# Reading a nanobody interface on an Adf-1-like transcription factor

The surface in question belongs to an Adf-1-like transcription factor from Liolophura japonica, possibly a single domain of it. A nanobody covers this patch of helices and loops, where nonpolar side chains lie among charged ones. All structures and binding outcomes here are computed predictions, not assay results.

Target: MPGQWSTEEIKQLICEVEERPTLWNVLVDEYRDRVKKSDSWKQVAEALNKEQCEVEKKFHTLRTQYAAEVKAEEKRKSGSEGVVKKSKWQYMEALSFVGAGMKKRQGSSSEVGPLYAC

Starting nanobody: QVQLQESGGGLVQPGGSLRLSCAASGSTISGRYVGWYRQAPGKQREPVAISTRSGSTYYAEPVKGRFTISRDNAQNKVYLQMNSLKPEDTAVYYCWLILPSSYAGSWGQGTQVTVSS

Folding the sequences together gives this model.
Amino acid sequence: MPGQWSTEEIKQLICEVEERPTLWNVLVDEYRDRVKKSDSWKQVAEALNKEQCEVEKKFHTLRTQYAAEVKAEEKRKSGSEGVVKKSKWQYMEALSFVGAGMKKRQGSSSEVGPLYAC
Amino acid sequence: QVQLQESGGGLVQPGGSLRLSCAASGSTISGRYVGWYRQAPGKQREPVAISTRSGSTYYAEPVKGRFTISRDNAQNKVYLQMNSLKPEDTAVYYCWLILPSSYAGSWGQGTQVTVSS
Repeated sequence: MPGQWSTEEIKQLICEVEERPTLWNVLVDEYRDRVKKSDSWKQVAEALNKEQCEVEKKFHTLRTQYAAEVKAEEKRKSGSEGVVKKSKWQYMEALSFVGAGMKKRQGSSSEVGPLYAC
Repeated sequence: QVQLQESGGGLVQPGGSLRLSCAASGSTISGRYVGWYRQAPGKQREPVAISTRSGSTYYAEPVKGRFTISRDNAQNKVYLQMNSLKPEDTAVYYCWLILPSSYAGSWGQGTQVTVSS
């Protein structure tokens, strides 16, 4: 269906982003370079045969869900008497680099918003 | 379920070296993102070094050329070699590991590094 993302397209998107540290790794110099970031997003879009704003928007949605799943897992660990239940969301492992290369752990980063809007 | 134990911290003079070690149990470090973070008193925890699942390494600007992250998959350990230490490197250093089954990641207890004349 138009506008829908298949599981395989989502997996490809995640792989393409991980290969481009400029898009996620706060320790690389290019992370703060808007032109380099936009070029990297263009490369991701070309690899998926999609529009740049579409891939940016989709990845923003995935990152937001990842952050929510992480927060939910942390709540279960600190407030549960029983066994900690881990997220069952199928993209958690593939998106793990988001946790490794993002800004400080308490930071939903304010810089994330401007470039992910379509 | 996963436990991380840092060691190797201590008091050292400016210009000195330390090697931090992080022993992981309950899961393998092979093929996973690992890193070192530090937290100085009154400051927020900040990333210092990251090793990607493919083996690429990245460093915070203040430590580039002085610190080296490495791992020993056979012993399930992560290391941080710290050379040319400066007073501003004084902090508690934490090992961090992301697992398929723990997406918040796992932190060690930290090891104190104090650089003072």

Numbering runs sequentially along each chain, without an antibody scheme. Mutations are always in the binder, and each design modifies and is compared with the template, the best design so far.

## 1. A104P

Is a colleague right to expect A104P to bind more poorly than the template? Yes, predicted binding is weaker. In CDR3, A104 hydrogen-bonds through its backbone to target E73 and rests against target E74. Proline has no amide hydrogen to donate, which may explain the cost: it only grazes E74, and neighbouring Y103 also loses its E73 bond.

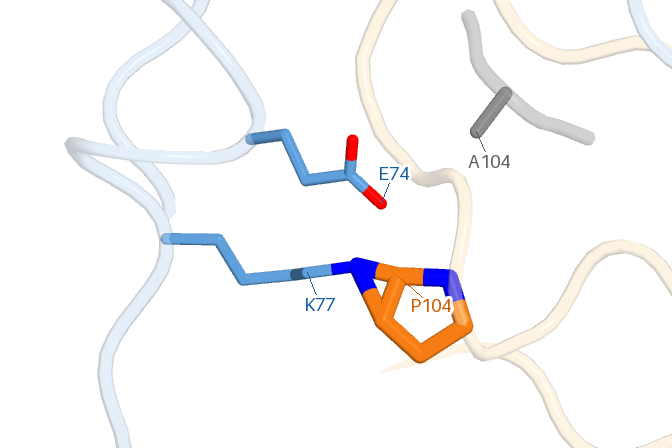
A104P near target E74 and K77, with the old binder laid onto the new pose; the old side chain is gray, the new orange and the target's residues blue. These views use one predicted model apiece and draw its polar contacts as dashes; the text counts only contacts that most of the models share.

## 2. I29V/S101D/Y103F

Is I29V/S101D/Y103F a predicted upgrade? No, it is a sideways move, and the template stays. Position 29 in CDR1 makes no steady contact either way, and position 101 in CDR3 loses a faint touch on target K86. F103 keeps target M92 but trades tyrosine's contacts with target E73 and E93 for packing on K86.

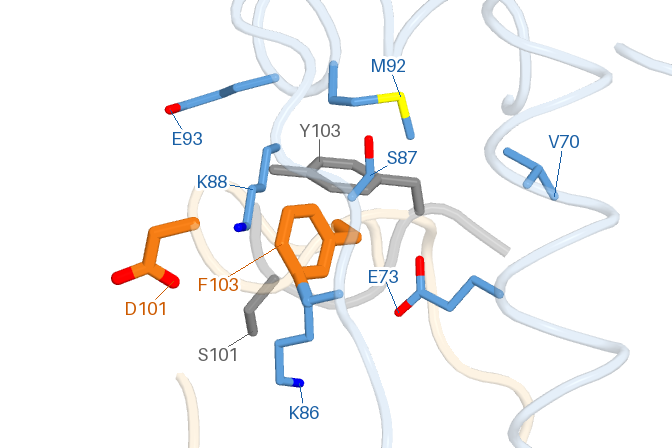
Y103F and S101D with target E73, K86, M92 and E93.

## 3. S101T/Y103H

Does modelled binding drop with S101T/Y103H? Yes, it drops. T101 only brushes the target. H103 adds a hydrogen bond to target E73 and keeps M92, but leaves target E93, while binder A104 loses its own E73 bond. The extra polar contact may not repay these losses.

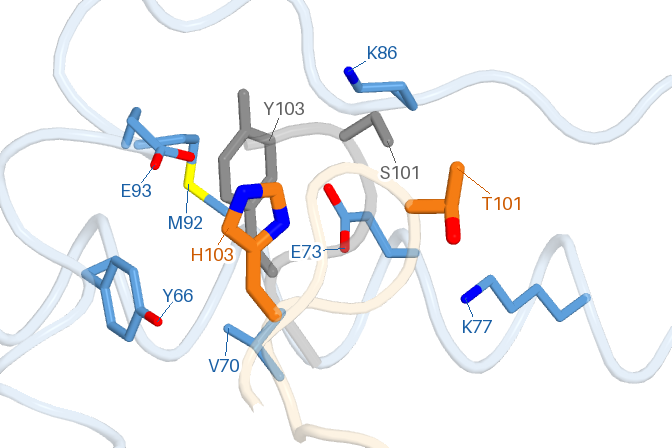
Y103H and S101T with target E73, K86, M92 and E93.

## 4. S101D

If the binder carried S101D alone, would predicted binding strengthen? No, it would stay about the same, so the template is kept. Like serine, aspartate only skims target K86, now grazing E73 and V84 too. No salt bridge forms despite the opposite charges.

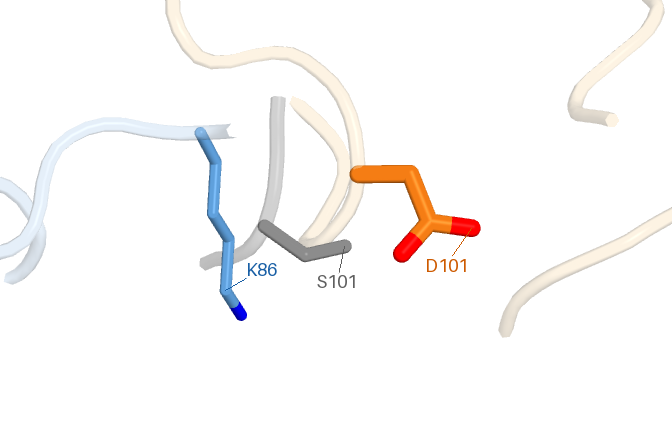
S101D beside target K86.

## 5. S101R/Y103N

Does S101R/Y103N strengthen the modelled grip? No, it is far weaker, and no reliable pose emerges. Asparagine removes the ring lying on target M92 and E93, and arginine may put positive charge near target K86. Either could be responsible.

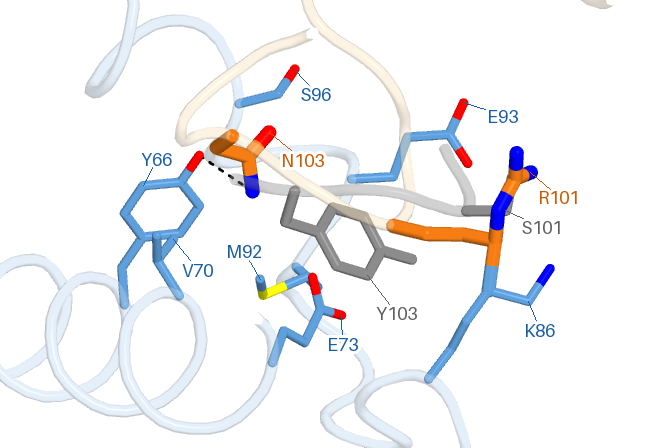
Y103N and S101R with target K86, M92 and E93.

## 6. G105F

Does G105F push predicted affinity up or down? Down. The CDR3 glycine hardly meets the target, whereas phenylalanine packs against target G99 and K104. However, the pose shifts, and binder Y103 and A104 both lose their backbone bonds to target E73. This loop seems to accommodate the ring at the expense of those bonds.

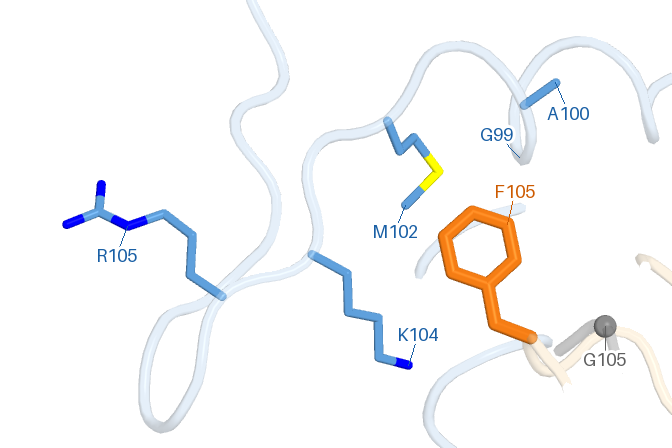
G105F with target G99, A100 and K104.

## 7. L99P/S101D/Y103F

Is L99P/S101D/Y103F expected to bind more poorly, as a colleague suspects? No, it is predicted to bind more strongly and becomes the template. D101 now forms a salt bridge with target K86. F103 nestles among target Y66, E69, V70, S87, W89 and M92, with backbone bonds to Y66 and E73.

Position 99 makes no steady contact before or after. Since design 2 shares the other two mutations without gaining, proline may shape CDR3 to seat the ring, although L99P is never tested alone.

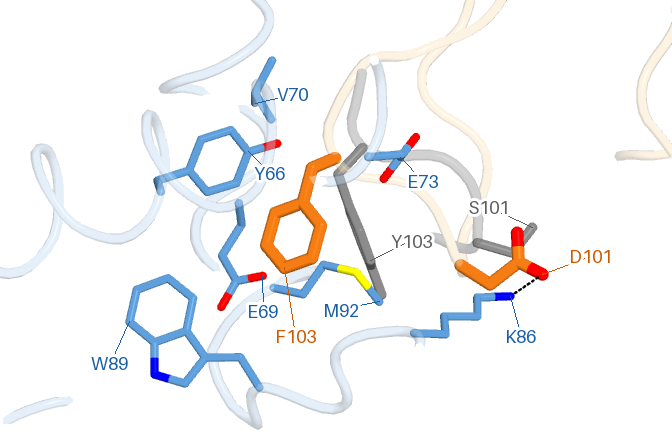
Y103F and S101D with target Y66, V70, E73, K86, W89 and M92.

## 8. Y33W/Y58N/F103K

Is Y33W/Y58N/F103K an upgrade in the predictions? No, it is a large downgrade, with no dependable pose. In CDR1, tryptophan lacks the hydroxyl that Y33 can offer target E18. In CDR2, asparagine removes the ring covering target P21, L27 and V28. Lysine brings charge to F103's largely nonpolar pocket. The blame cannot be divided.

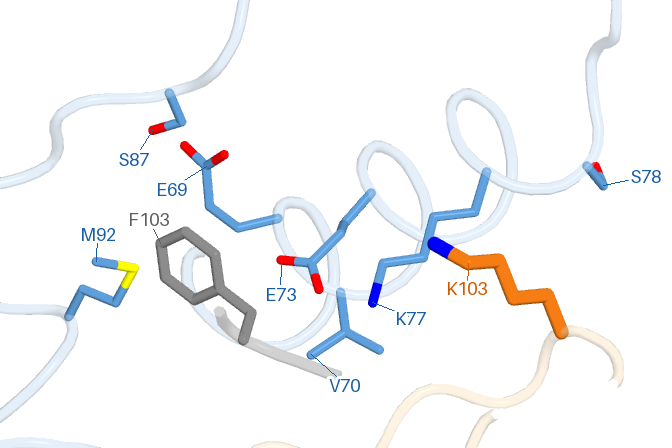
F103K near target E69, V70, E73 and M92, with the variant laid onto the earlier design's pose.

## 9. G105F

Does computed binding drop with G105F on the current template? No, it climbs, and this becomes the template. Glycine has no steady contact, while phenylalanine lies against target G99 and A100, whose small size suits a flat ring. Unlike in design 6, the E73 bonds are not disrupted, perhaps because the remodelled CDR3 positions the ring better.

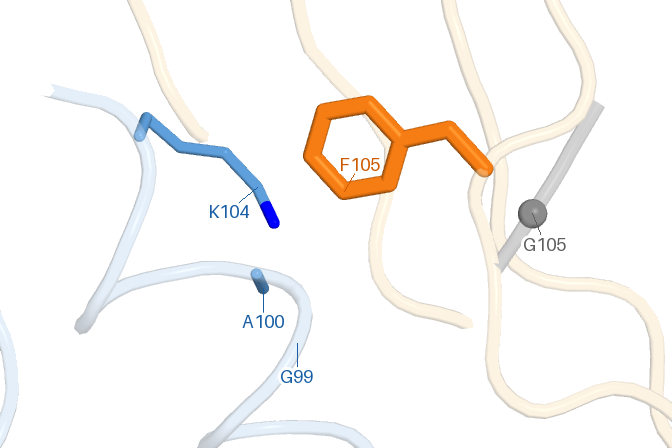
G105F against target G99, A100 and K104.

## 10. S54G/P100V

Would S54G/P100V make predicted binding stronger? Yes, and both mutations carry forward. Position 54 in CDR2 has no steady contact, and valine at 100, like proline, only grazes target E93. Elsewhere, binder Y37 gains a hydrogen bond to the backbone of target K104, and D101's backbone bonds to E93 despite their like charges, while binder S102 releases target E73. The benefit looks indirect and cannot be assigned to either mutation.

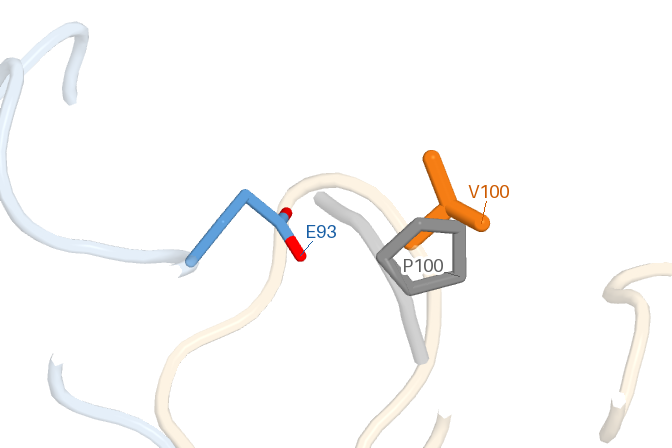
P100V beside target E93.

## 11. R53S/I98D/F103R

Does R53S/I98D/F103R tighten the predicted hold? No, it weakens greatly, and the pose is different. In CDR2, serine gives up R53's salt bridge to target E18 and its bonds to the target backbone at E93 and A94. In CDR3, D98 pairs with target R63 instead of packing on S96, G99 and A100, and R103 finds no steady partner. One new salt bridge apparently cannot replace so much.

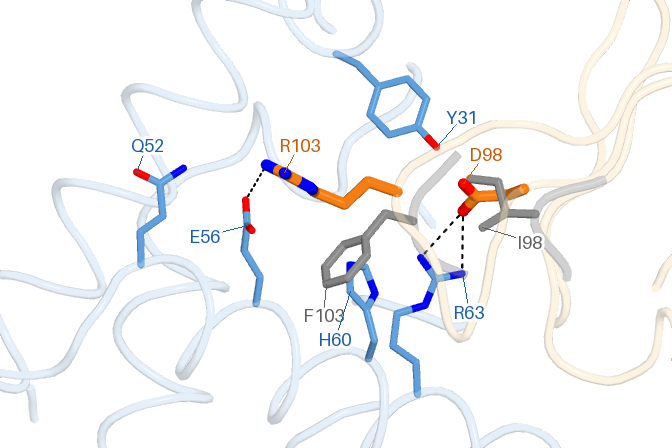
F103R and I98D with target E56, H60 and R63, with the old binder laid onto the new pose.

## 12. I50Q

Which way does I50Q move predicted affinity? Sharply down. Isoleucine in CDR2 packs against target L27. Glutamine keeps that contact and adds hydrogen bonds to target N25 and the A100 backbone, but binder D101 and F103 lose backbone bonds to target E93 and Y66. Burying a polar amide may cost more than its bonds return.

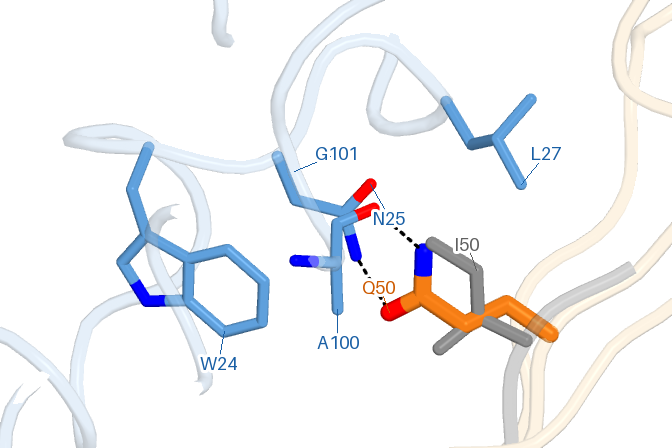
I50Q with target N25, L27 and A100.

## 13. Y58R/P99S

A colleague expects Y58R/P99S to bind more poorly; do the predictions agree? Yes, by a wide margin, and no trustworthy pose appears. Arginine replaces the ring on nonpolar target P21, L27 and V28. P99 hardly touches the target, but serine could loosen CDR3, so either mutation may contribute.

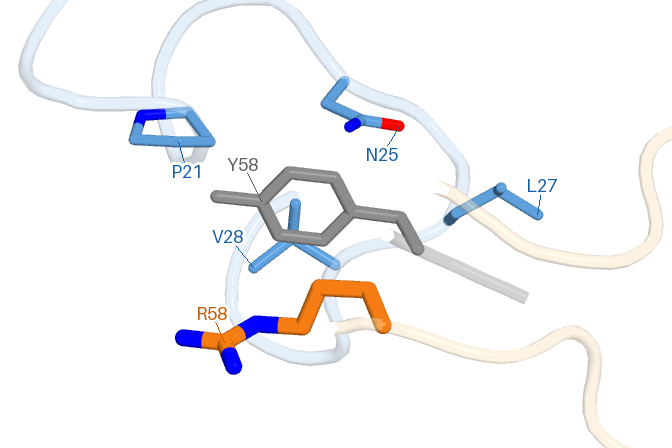
Y58R with target P21, L27 and V28.

## 14. Y58L/Y59R/F103G

Is Y58L/Y59R/F103G a modelled upgrade? No, it is a steep downgrade. L58 meets target N25 instead of tyrosine's nonpolar patch, and position 59 still just grazes target L27. G103 keeps the backbone bond to target E73 but empties the pocket. Losing the packing of both rings is the likely cause.

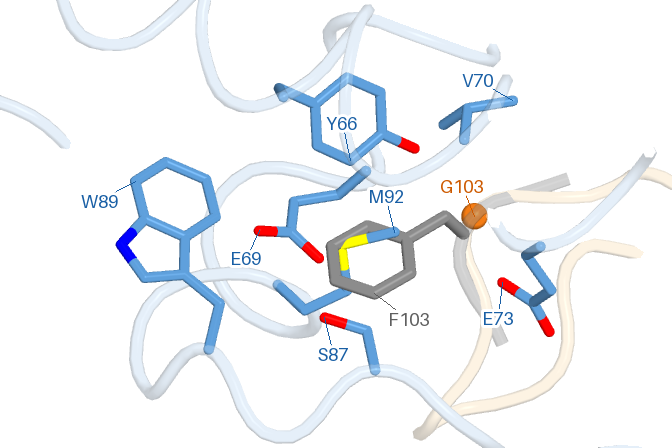
F103G with target Y66, V70, E73, W89 and M92.

## 15. W96Y/D101F

Does predicted binding drop with W96Y/D101F? Yes, heavily. At the base of CDR3, tyrosine loses tryptophan's contact with target A100. F101 packs on target K86 and M92 but gives up the backbone bond to E93. Binder R32 also loses its salt bridge to E93, and Y37 its bond to target K104, which suggests wider disruption.

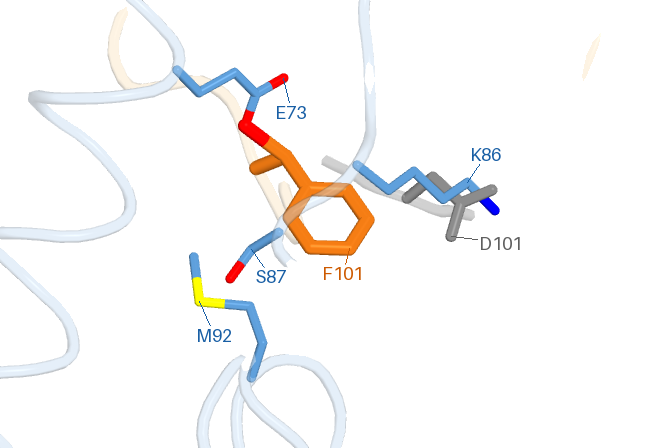
D101F near target K86 and M92, with the old binder laid onto the new pose.

## 16. R53E/W96N

With R53E/W96N, would modelled binding get stronger? No, it would weaken greatly, leaving no credible pose. Glutamate reverses the charge facing target E18, plausibly turning attraction into repulsion, and asparagine removes the broad ring on target A100. Their effects are not separated.

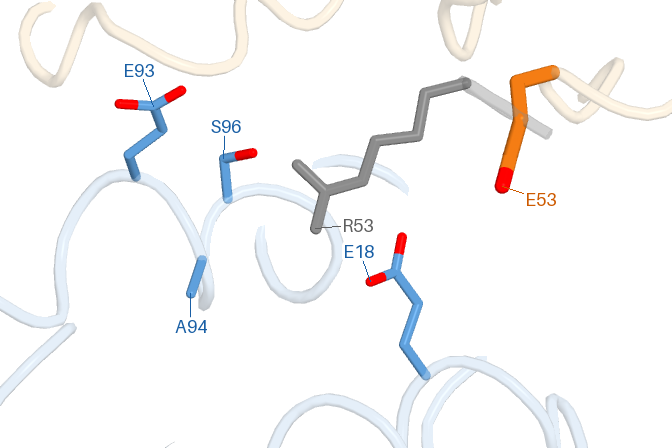
R53E with target E18, E93, A94 and S96.

## 17. Y59K/F103Y

Does Y59K/F103Y strengthen predicted binding? No, it becomes much weaker. K59, like tyrosine, only brushes target L27. Y103 keeps target E73 and M92 but lies against K86, leaving Y66, V70 and W89. The pocket may have no room for a hydroxyl, though a cost from Y59K remains possible.

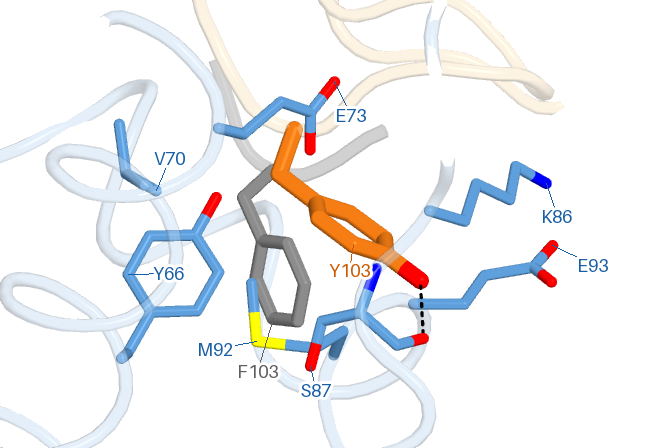
F103Y with target Y66, V70, E73, K86 and M92.

## 18. Y58N/D101W/A104Y

Does Y58N/D101W/A104Y send expected affinity up or down? Far down. N58 hydrogen-bonds to target N25 and keeps L27, but uncovers P21 and V28. W101 trades the target E93 bond for packing on E73, while Y104 leaves target E73 and E74 for V70, M102 and K104. Lost coverage and a crowded CDR3 could both contribute.

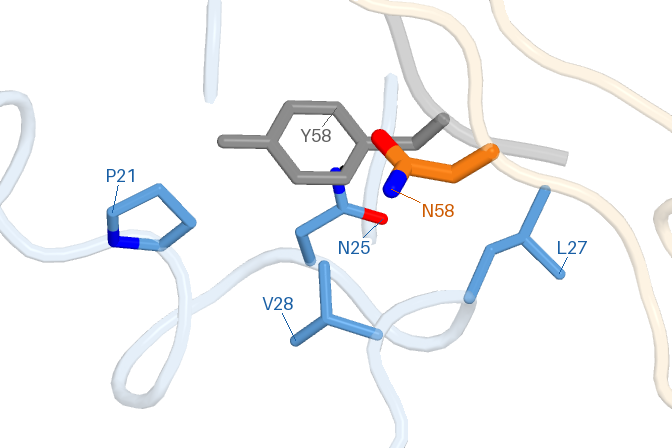
Y58N with target P21, N25, L27 and V28.

## 19. W96M

Is a colleague right to predict poorer binding for W96M? Yes, computed binding is far poorer. Methionine scarcely reaches target A100, where tryptophan packs. Binder Y37 switches its bond from target K104 to A100, and D101 loses its bond to target E93. Hydrophobicity alone seems insufficient: the broad, rigid ring may also brace its neighbours.

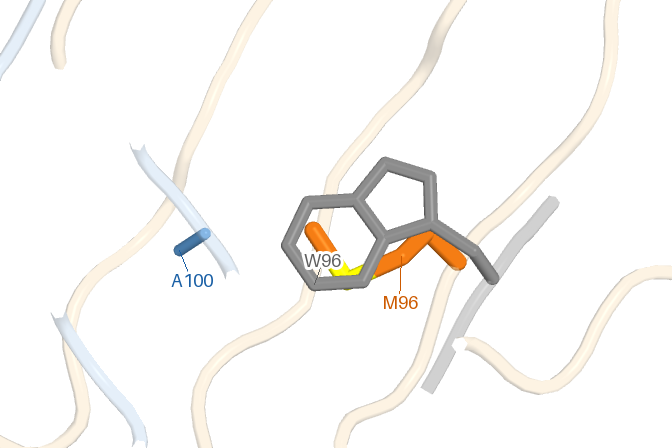
W96M beside target A100.

## What this target wants

The best design is design 10, which carries S54G/L99P/P100V/S101D/Y103F/G105F. It is predicted to bind far better than the starting nanobody, with a confidently modelled interface.

Final nanobody: QVQLQESGGGLVQPGGSLRLSCAASGSTISGRYVGWYRQAPGKQREPVAISTRGGSTYYAEPVKGRFTISRDNAQNKVYLQMNSLKPEDTAVYYCWLIPVDSFAFSWGQGTQVTVSS

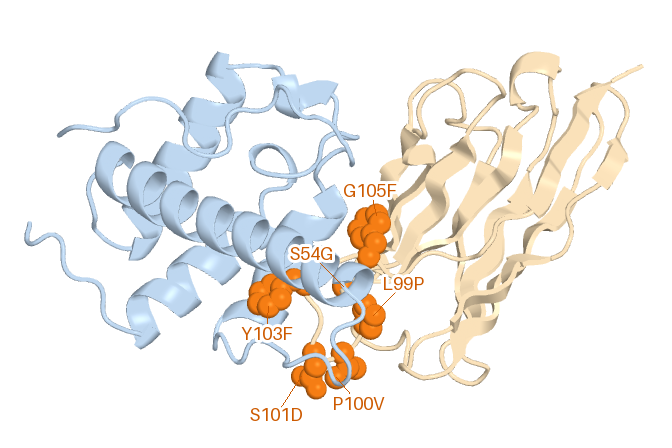
The final complex, with the target pale blue, the binder pale orange and side chains that differ from the start as orange spheres.

The predictions favor phenylalanine at binder position 103, seated among target Y66, V70, W89 and M92, with backbone bonding to E73. Alanine at 104 and proline at 99 accompany that fit. Around target G99 and A100 they favor W96, I98 and, once CDR3 is remodelled, F105. Over target L27 they favor nonpolar I50 and aromatic Y58.

Polar contacts complete the modelled interface: binder R53 and Y33 meet target E18, R32 and the D101 backbone meet target E93, K64 meets target D29, and Y37 meets the target K104 backbone. The evidence for single side chains is firmest at 50, 96, 104 and 105, where mutations are tested alone.

The predictions argue against glutamine at 50, proline at 104 and smaller side chains at 96. Less directly, they discourage removing the charge at 53 or replacing the rings at 58 and 103. A new hydrogen bond or salt bridge is no guarantee of a predicted gain, especially when it disturbs existing packing or backbone bonds.